Side-chain changes in a nanobody against a YbaB/EbfC family protein

The target was a YbaB/EbfC DNA-binding family protein from Micromonosporaceae, possibly one domain of it: MSDSPEDLLRSFELQAREQAERAQLLSARLERHSATVESGDGAVRVTVDSTGGLAALRFGAAAQRLGYERLAELVLQTSQQAQARLAASMGEVVSDLYGDDSDTARFISQTYTERFPTVEPDEGGERR

The starting binder was a nanobody, numbered here sequentially along its chain: QVQLVESGGGVVQTGDSLMLSCTVSGHTLSTYEAGWFRQTPRKQREFVAAINRSGSATIYGNSVKGRFTVSRDNAKNMVYLRMNSLKPEDTAVYFCAVGRGFMVFPEIFGPGAYWGQGTQVTVSS

The two are predicted to dock like this:
């Protein structure tokens, strides 16, 4: 890489600046990141924000056929699916910026997967 | 209210090892990701290390990778930073932090991030 002490110091400074810029870009993309999932009939549509929190909830016409208990179950299931999708898509954002094998990508992927584990799909089957 | 208190700082010689501890009170540590940051008078706050809630994943800043180890003991509500092969460049105030965001990026800390008061580490040549 470098042959002199001055070149080595310059290399460290450039690496530190690049790392900071990459982190800021990642931070901005992650803060704006969200995930949206619809249930099989379109009865429930959920959007979660970058924290996994509920950002939007909509009911489609199919929801009219459901009782309160079933609708509540479907909202919870759809929300969990949205959170799992958020975790997977966060991994993609990090991989785009850092590559699949980076320590940063690995850490963020493991952290989100730990917080939002993959759930089994319902009869409509989607992701896993 | 969550409170963090760092301890274990001090004055050491180049090449020495030191272990910092962070005691978390007011809430259960296991619900938080944790990390360490450091600040010198001449530089902005620098990321040092982070650890996820279970302790299964860790990450380090490039300047400390291979020399420092972050760990946690959720049963004791403690976060640790073992610092080996210390250099004068490691001289700083070290802060413990906990949060529910990405600890490797301080600007992504969500609501509820908590910081300690800091402990001074000074490494003499």
């Amino acid at each position: 890489m470098s042959d002199s002490p001055e070149d080595l110091l310059r290399s460290f400074e450039l690496q530190a600046r690049e790392q900071a810029e990459r982190a800021q870009l990642l931070s901005a993309r992650l803060e704006r990141h969200s995930a949206t999932v619809e249930s099989g009939d379109g009865a429930v549509r959920v959007t979660v924000d970058s924290t996994g929190g509920l950002a939007a909830l909509r009911f489609g016409a199919a929801a009219q056929r459901l009782g309160y208990e079933r609708l509540a179950e479907l909202v919870l299931q759809t929300s969990q699916q949205a959170q799992a999708r958020l975790a997977a898509s966060m991994g993609e954002v990090v991989s785009d910026l850092y590559g699949d094998d980076s320590d940063t990508a690995r850490f963020i992927s493991q952290t989100y997967t730990e917080r939002f584990p993959t759930v089994e799909p319902d009869e409509g089957g989607e992701r896993r | 209210q969550v409170q963090l208190v760092e301890s274990g700082g001090g004055v050491v010689q180049t090449g020495d090892s030191l272990m910092l501890s962070c005691t978390v009170s007011g809430h259960t540590l296991s619900t938080y990701e944790a990390g360490w940051f450091r600040q010198t008078p001449r530089k902005q706050r620098e990321f040092v290390a982070a650890i996820n809630r279970s302790g299964s994943a860790t990450i380090y800043g490039n300047s400390v990778k291979g020399r420092f180890t972050v760990s946690r003991d959720n049963a004791k509500n403690m976060v640790y930073l073992r610092m080996n092969s210390l250099k004068p460049e490691d001289t700083a105030v070290y802060f413990c932090a906990v949060g529910r965001g990405f600890m490797v990026f301080p600007e992504i800390f969500g609501p509820g991030a908590y910081w300690g008061q800091g402990t001074q580490v000074t490494v003499s040549s």

The site was a largely helical surface of the target, taking in parts of the stretches from Ala23 to Glu31 and from Met90 to Arg115, with a mix of nonpolar, polar and charged side chains. All structures here were predicted, and each gain or loss in binding reflects a computed assessment of the interface, not a measurement. Each variant was built on and compared with the best design so far, called the reference. The starting nanobody, which had no reliable placement on the target, was the first reference.

The first variant, F102R, replaced an aromatic residue in CDR3 whose contacts could not yet be assigned. Predicted binding was essentially unchanged. The new arginine formed a salt bridge with the target's Glu31 and a hydrogen bond to its Ser50, but these brought no net advantage, and the change was dropped.

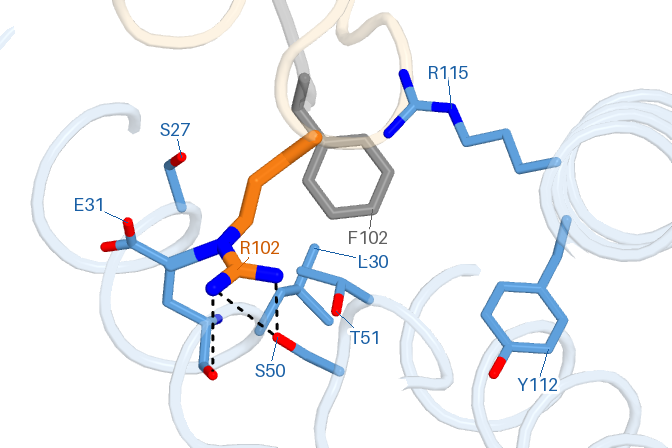
F102R is shown near the target's Leu30, Glu31 and Ser50, with the old side chain in gray, the new one in orange and target residues in blue. Dashes in these pictures mark polar contacts in a single prediction; the text counts only contacts that most of the models share.

S54E put a negative charge in CDR2, in place of a serine with no known partner. The variant was a poorer predicted binder. It still lacked a dependable pose, so no contact could account for the loss.

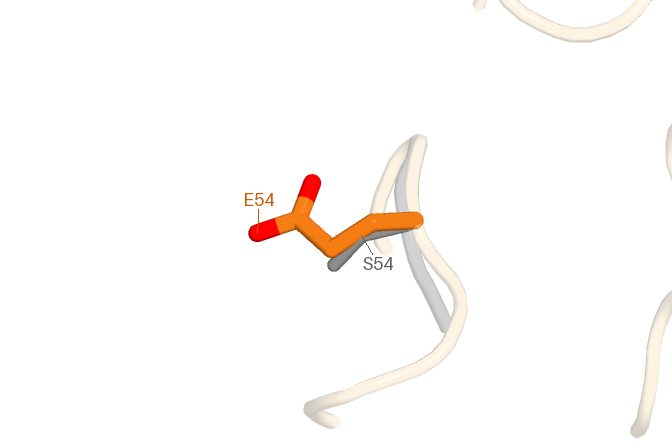
S54E is shown with the old binder laid onto the new pose and no target residue close enough to draw.

I108L moved the branch point of a CDR3 side chain, again with no established contacts. The predicted effect was neutral. The binder's placement remained uncertain, and Ile108 stayed.

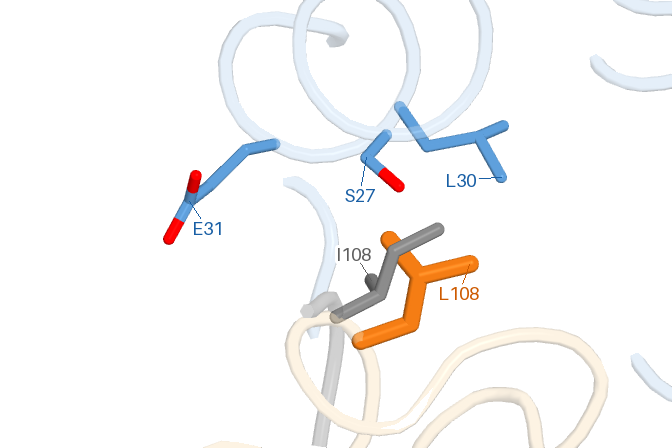
I108L is shown near the target's Ser27, Leu30 and Glu31.

N52Y exchanged a small CDR2 amide, its partners also unresolved, for a large aromatic side chain. This was predicted to destabilize the complex. No trustworthy pose emerged to show why, and Asn52 was retained.

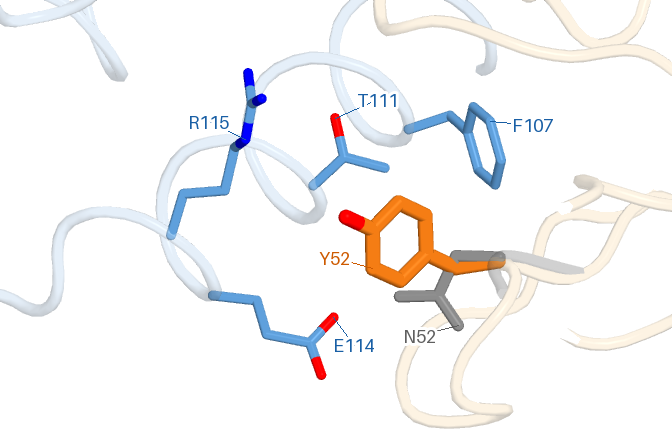
N52Y is shown near the target's Phe107, Thr111, Glu114 and Arg115, with the old binder laid onto the new pose.

R53D reversed the charge of the next CDR2 residue, an arginine without defined contacts. The variant was predicted to bind better and became the reference. The binder now had a recognizable pose, although Asp53 lay near the like-charged Glu114 of the target. That pairing does not explain a gain, and removing the long, positive arginine may have mattered more than adding the acid.

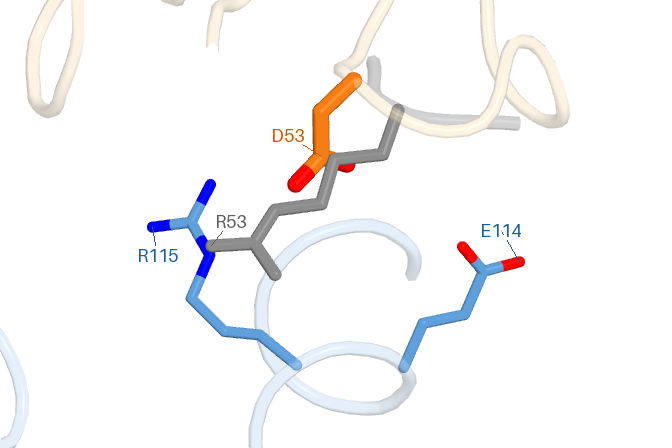
R53D is shown beside the target's Glu114 and Arg115.

The next variant combined A57N, F102Q and E107L. In CDR2, Ala57 had rested against the target's Phe107 and Gln110. In CDR3, Phe102 had touched the target's Leu30 and Glu31, while Glu107 had touched its Gln19 and hydrogen-bonded to its Tyr98. The predicted effect was strongly negative, and the pose became uncertain again. Two nonpolar side chains had turned polar and a hydrogen-bonding group was gone, but the loss could not be assigned to any one change.

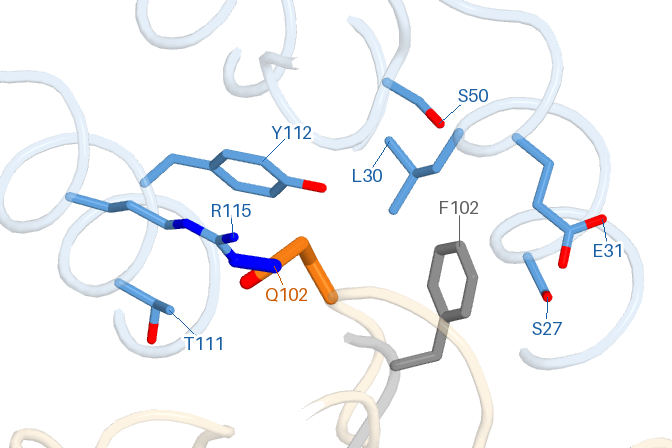
F102Q is shown near the target's Ser27, Leu30, Glu31 and Ser50.

P111L replaced a CDR3 proline that had no consistent contact with the target. The variant was predicted to bind much worse and had no reliable pose. Contacts offered no explanation, though the proline may have helped shape the loop in this background. The R53D design remained the reference.

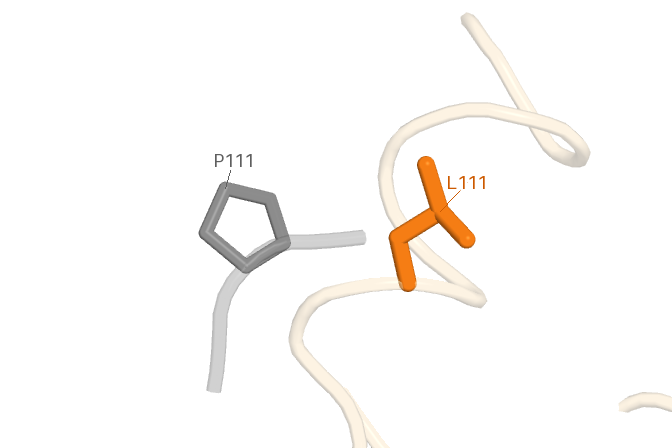
P111L is shown with the variant laid onto the earlier design's pose and no target residue close enough to draw.

D53F, A57I and P111L were then made together. Asp53 had sat near the target's Glu114, Ala57 had touched its Phe107 and Gln110, and Pro111 had no steady partner. The combination was predicted to stabilize the complex greatly, and all three changes were carried forward.

Phe53 lay against the target's Thr111, Glu114 and Arg115, Ile57 extended its reach to Arg106, and the binder's Leu111 met the target's Ala23. Elsewhere, the binder's Thr31 gained a backbone hydrogen bond to the target's Arg115, and its Glu33 and Ala50 met the target's Thr111 and Phe107 respectively, while its Phe105 left the target's Leu26. Replacing a repelled charge with a broad packing surface probably helped, though no change was isolated here. P111L, harmful alone in the prediction, was at least tolerated in this company.

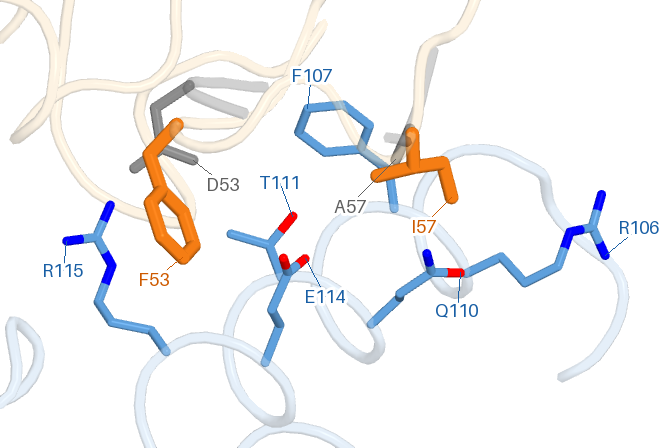
A57I and D53F are shown with the target's Arg106, Phe107, Gln110, Thr111, Glu114 and Arg115.

F105I altered a CDR3 residue that had touched the target's Thr104 and Ile108. The variant was a better predicted binder and took over as the reference. Ile105 kept both contacts and added the target's Phe107. The binder's Glu107 and Leu111 also reached the target's Thr104 and Gln24 respectively, although its Ile108 lost touch with the target's Ala23. A smaller, branched hydrophobic side chain seemed to let the loop sit more snugly against the helix.

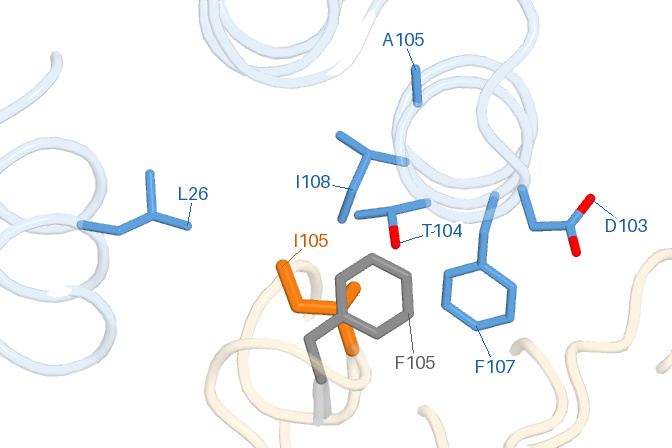
F105I is shown among the target's Leu26, Thr104, Phe107 and Ile108.

S56Q, F102N and L111Y came as a set. Ser56 in CDR2 had hydrogen-bonded to the target's Gln110 and Glu114, Phe102 had covered its Leu30, Glu31 and Met90, and Leu111 had touched its Ala23 and Gln24. This variant was predicted to bind worse and was set aside. Gln56 merely leaned on the target's Glu114, Asn102 kept only Leu30, and Tyr111 kept only Ala23. The binder's Ile57 and Val104 also lost the target's Arg106 and Phe107 respectively. With contacts thinning at all three positions, any of the changes could have contributed.

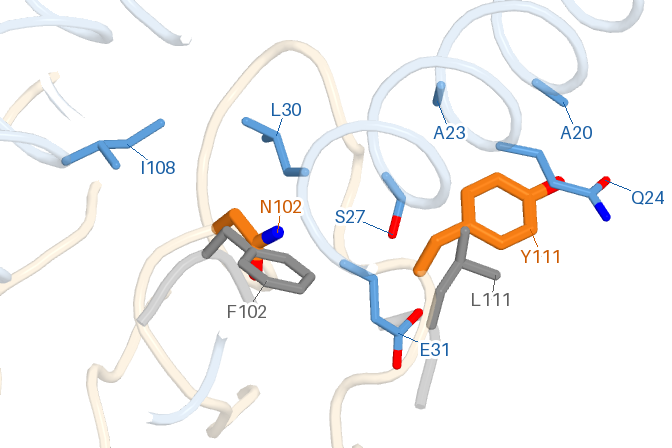
F102N and L111Y are shown with the target's Ala23, Gln24, Ser27, Leu30 and Glu31.

E107P removed a binder glutamate that had lain against the target's Leu26, Tyr98 and Thr104 and hydrogen-bonded to the last of these. The predicted effect was negative, so the glutamate stayed. Pro107 touched the target's Ala23 and Leu26 but made no hydrogen bond. The binder's Phe102 gained the target's Ile108, while its Val104 and Leu111 lost their partners. The missing polar contact and a more constrained CDR3 backbone were both plausible causes.

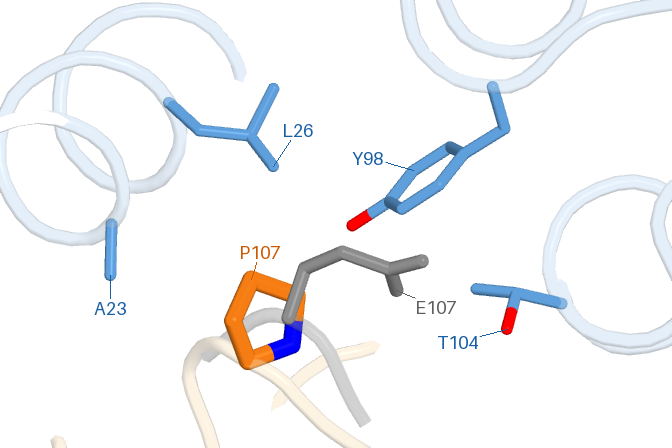
E107P is shown with the target's Ala23, Leu26, Tyr98 and Thr104.

F53E placed an acid where the CDR2 phenylalanine had spanned the target's Thr111, Glu114 and Arg115. It was predicted to destabilize the complex severely. Glu53 did form a salt bridge with the target's Arg115, but the pose shifted. The binder's Glu33 lost its packing against the target's Phe107 and Thr111, and its Asn52 lost a hydrogen bond to that threonine. The ring apparently seated this part of the interface in a way that an ion pair could not, and it was kept.

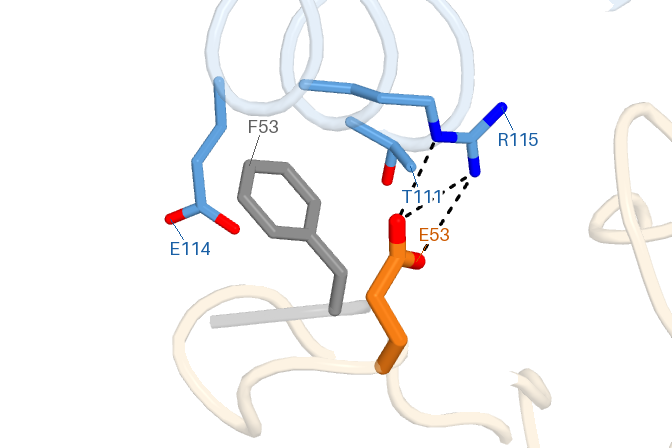
F53E is shown beside the target's Thr111, Glu114 and Arg115.

T31W enlarged a CDR1 residue that had made a backbone hydrogen bond to the target's Arg115. Predicted binding stayed about level, and the reference stood. Trp31 kept that bond and added nothing, as might be expected where the contact does not involve the binder's side chain.

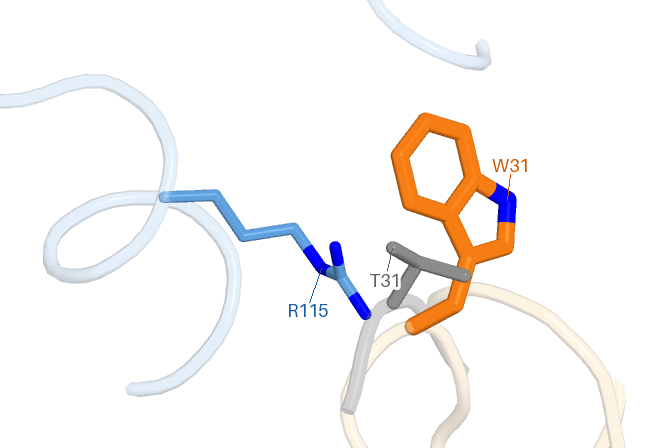
T31W is shown next to the target's Arg115.

I57A restored the original alanine in place of an isoleucine that had touched the target's Arg106, Phe107 and Gln110. The variant was neither a better nor a poorer predicted binder, and Ile57 remained. Ala57 kept the target's Phe107 and Gln110. Small gains elsewhere, including a backbone hydrogen bond from the binder's Ser56 to the target's Gln110, accompanied losses at the binder's Glu33, Ile105 and Glu107. The extra bulk looked dispensable here, which suggested that A57I had not been the main source of the earlier large gain.

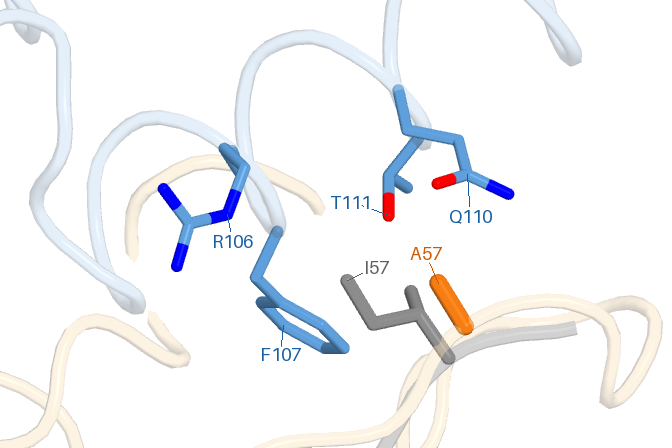
I57A is shown with the target's Arg106, Phe107, Gln110 and Thr111.

Another variant joined E33S in CDR1 with P106A and E107P in CDR3. Glu33 had touched the target's Phe107 and Thr111 and formed a salt bridge with its Arg115. Pro106 had only grazed the target's Thr104, while Glu107 had hydrogen-bonded to it and touched Leu26 and Tyr98. The result was a far poorer predicted binder and was discarded.

Ser33 hardly reached the target's Thr111, and neither Ala106 nor Pro107 held a steady contact. The pose moved, drawing the binder's framework toward the target's N-terminal region and taking its Phe102 off the target's Leu30 and Glu31. The predicted loss exceeded that of E107P alone, so E33S, P106A or both probably added to it.

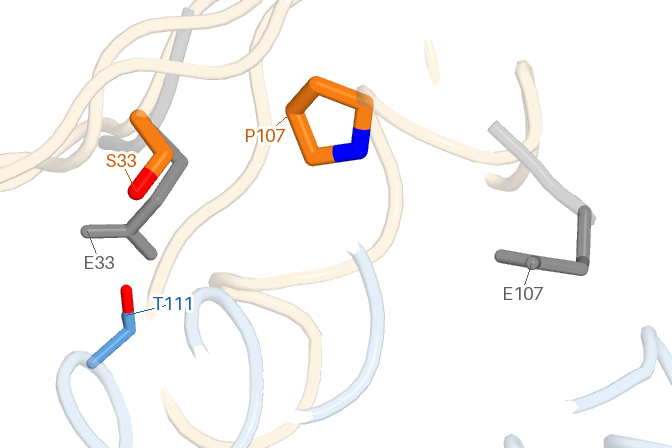
E107P and E33S are shown with the target's Thr111, with the old binder laid onto the new pose.

S56L replaced the CDR2 serine that had hydrogen-bonded to the target's Gln110 and Glu114. The predicted effect was sharply negative, no reliable pose remained, and the serine was kept. Leucine's side chain cannot make such bonds and may have crowded this polar spot. The longer glutamine tried earlier had lost them too, consistent with a preference for a short hydroxyl-bearing residue.

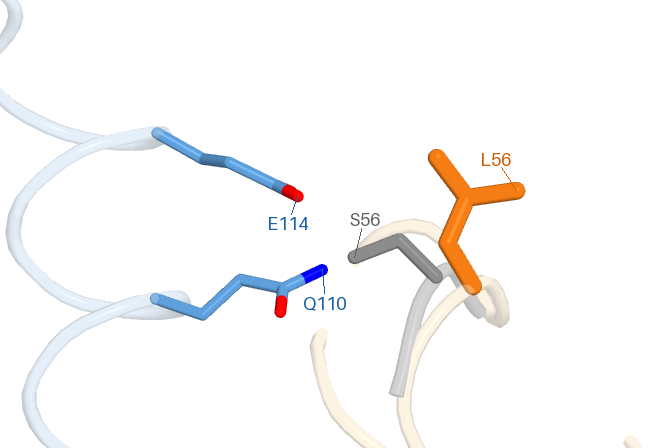
S56L is shown near the target's Gln110 and Glu114, with the variant laid onto the earlier design's pose.

I57S, I105F and E107I were tried together. Ile57 had touched the target's Arg106, Phe107 and Gln110, and Ile105 its Thr104, Phe107 and Ile108, while Glu107 had bridged its Leu26, Tyr98 and Thr104. The variant was predicted to bind much worse. Ser57 kept the target's Phe107 and Gln110, but Phe105 and Ile107 had no lasting contacts. As the pose shifted, the binder's Glu33 lost its salt bridge and its Phe102 left the target's Leu30 and Glu31. Undoing F105I and removing Glu107 were likely contributors, though their shares could not be separated.

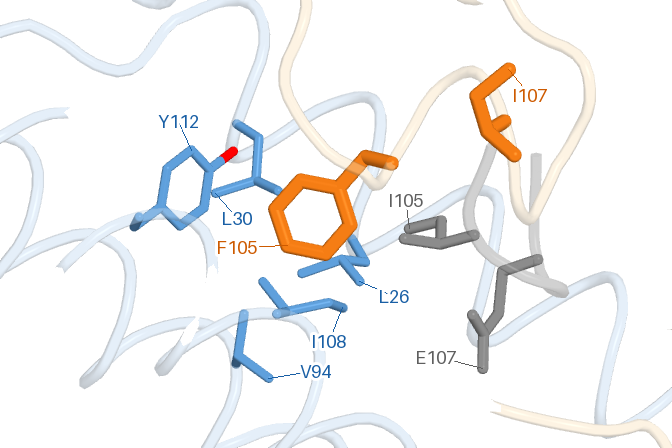
I105F and E107I are shown with the target's Leu26, Leu30, Val94, Ile108 and Tyr112, with the old binder laid onto the new pose.

The best design overall carried R53F, A57I, F105I and P111L. It was predicted to bind far better than the starting nanobody, with moderate confidence in the modelled interface. Its sequence was: QVQLVESGGGVVQTGDSLMLSCTVSGHTLSTYEAGWFRQTPRKQREFVAAINFSGSITIYGNSVKGRFTVSRDNAKNMVYLRMNSLKPEDTAVYFCAVGRGFMVIPEIFGLGAYWGQGTQVTVSS

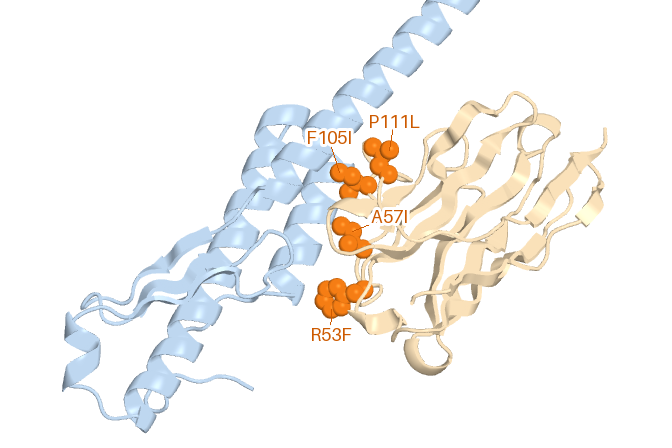
The whole final complex is shown with the target in pale blue, the binder in pale orange and side chains that differ from the start as orange spheres.

The predictions favored a binder that covers the target's helix from Asp103 to Arg115 with both packing and short polar contacts. At binder position 53, an aromatic ring across the target's Thr111, Glu114 and Arg115 was preferred to an acid. Beside it, the binder's Ser56 supplied hydrogen bonds to the target's Gln110 and Glu114, with Asn52 and Ser54 extending that network and Glu33 pairing with the target's Arg115. The target's Phe107 was surrounded largely by aliphatic side chains, and isoleucine was favored over phenylalanine at binder position 105.

In CDR3, the predictions also favored keeping Glu107 against the target's Tyr98 and Thr104. The binder's Phe102 covered the target's Leu30 and Met90, and its Leu111 met Ala23 and Gln24, though the evidence for both was mixed and depended on the other residues present. Binder positions 31 and 57 tolerated a change in size. The predictions argued against a bulky nonpolar residue at 56, proline at 107, and giving up the ring at 53 for a salt bridge.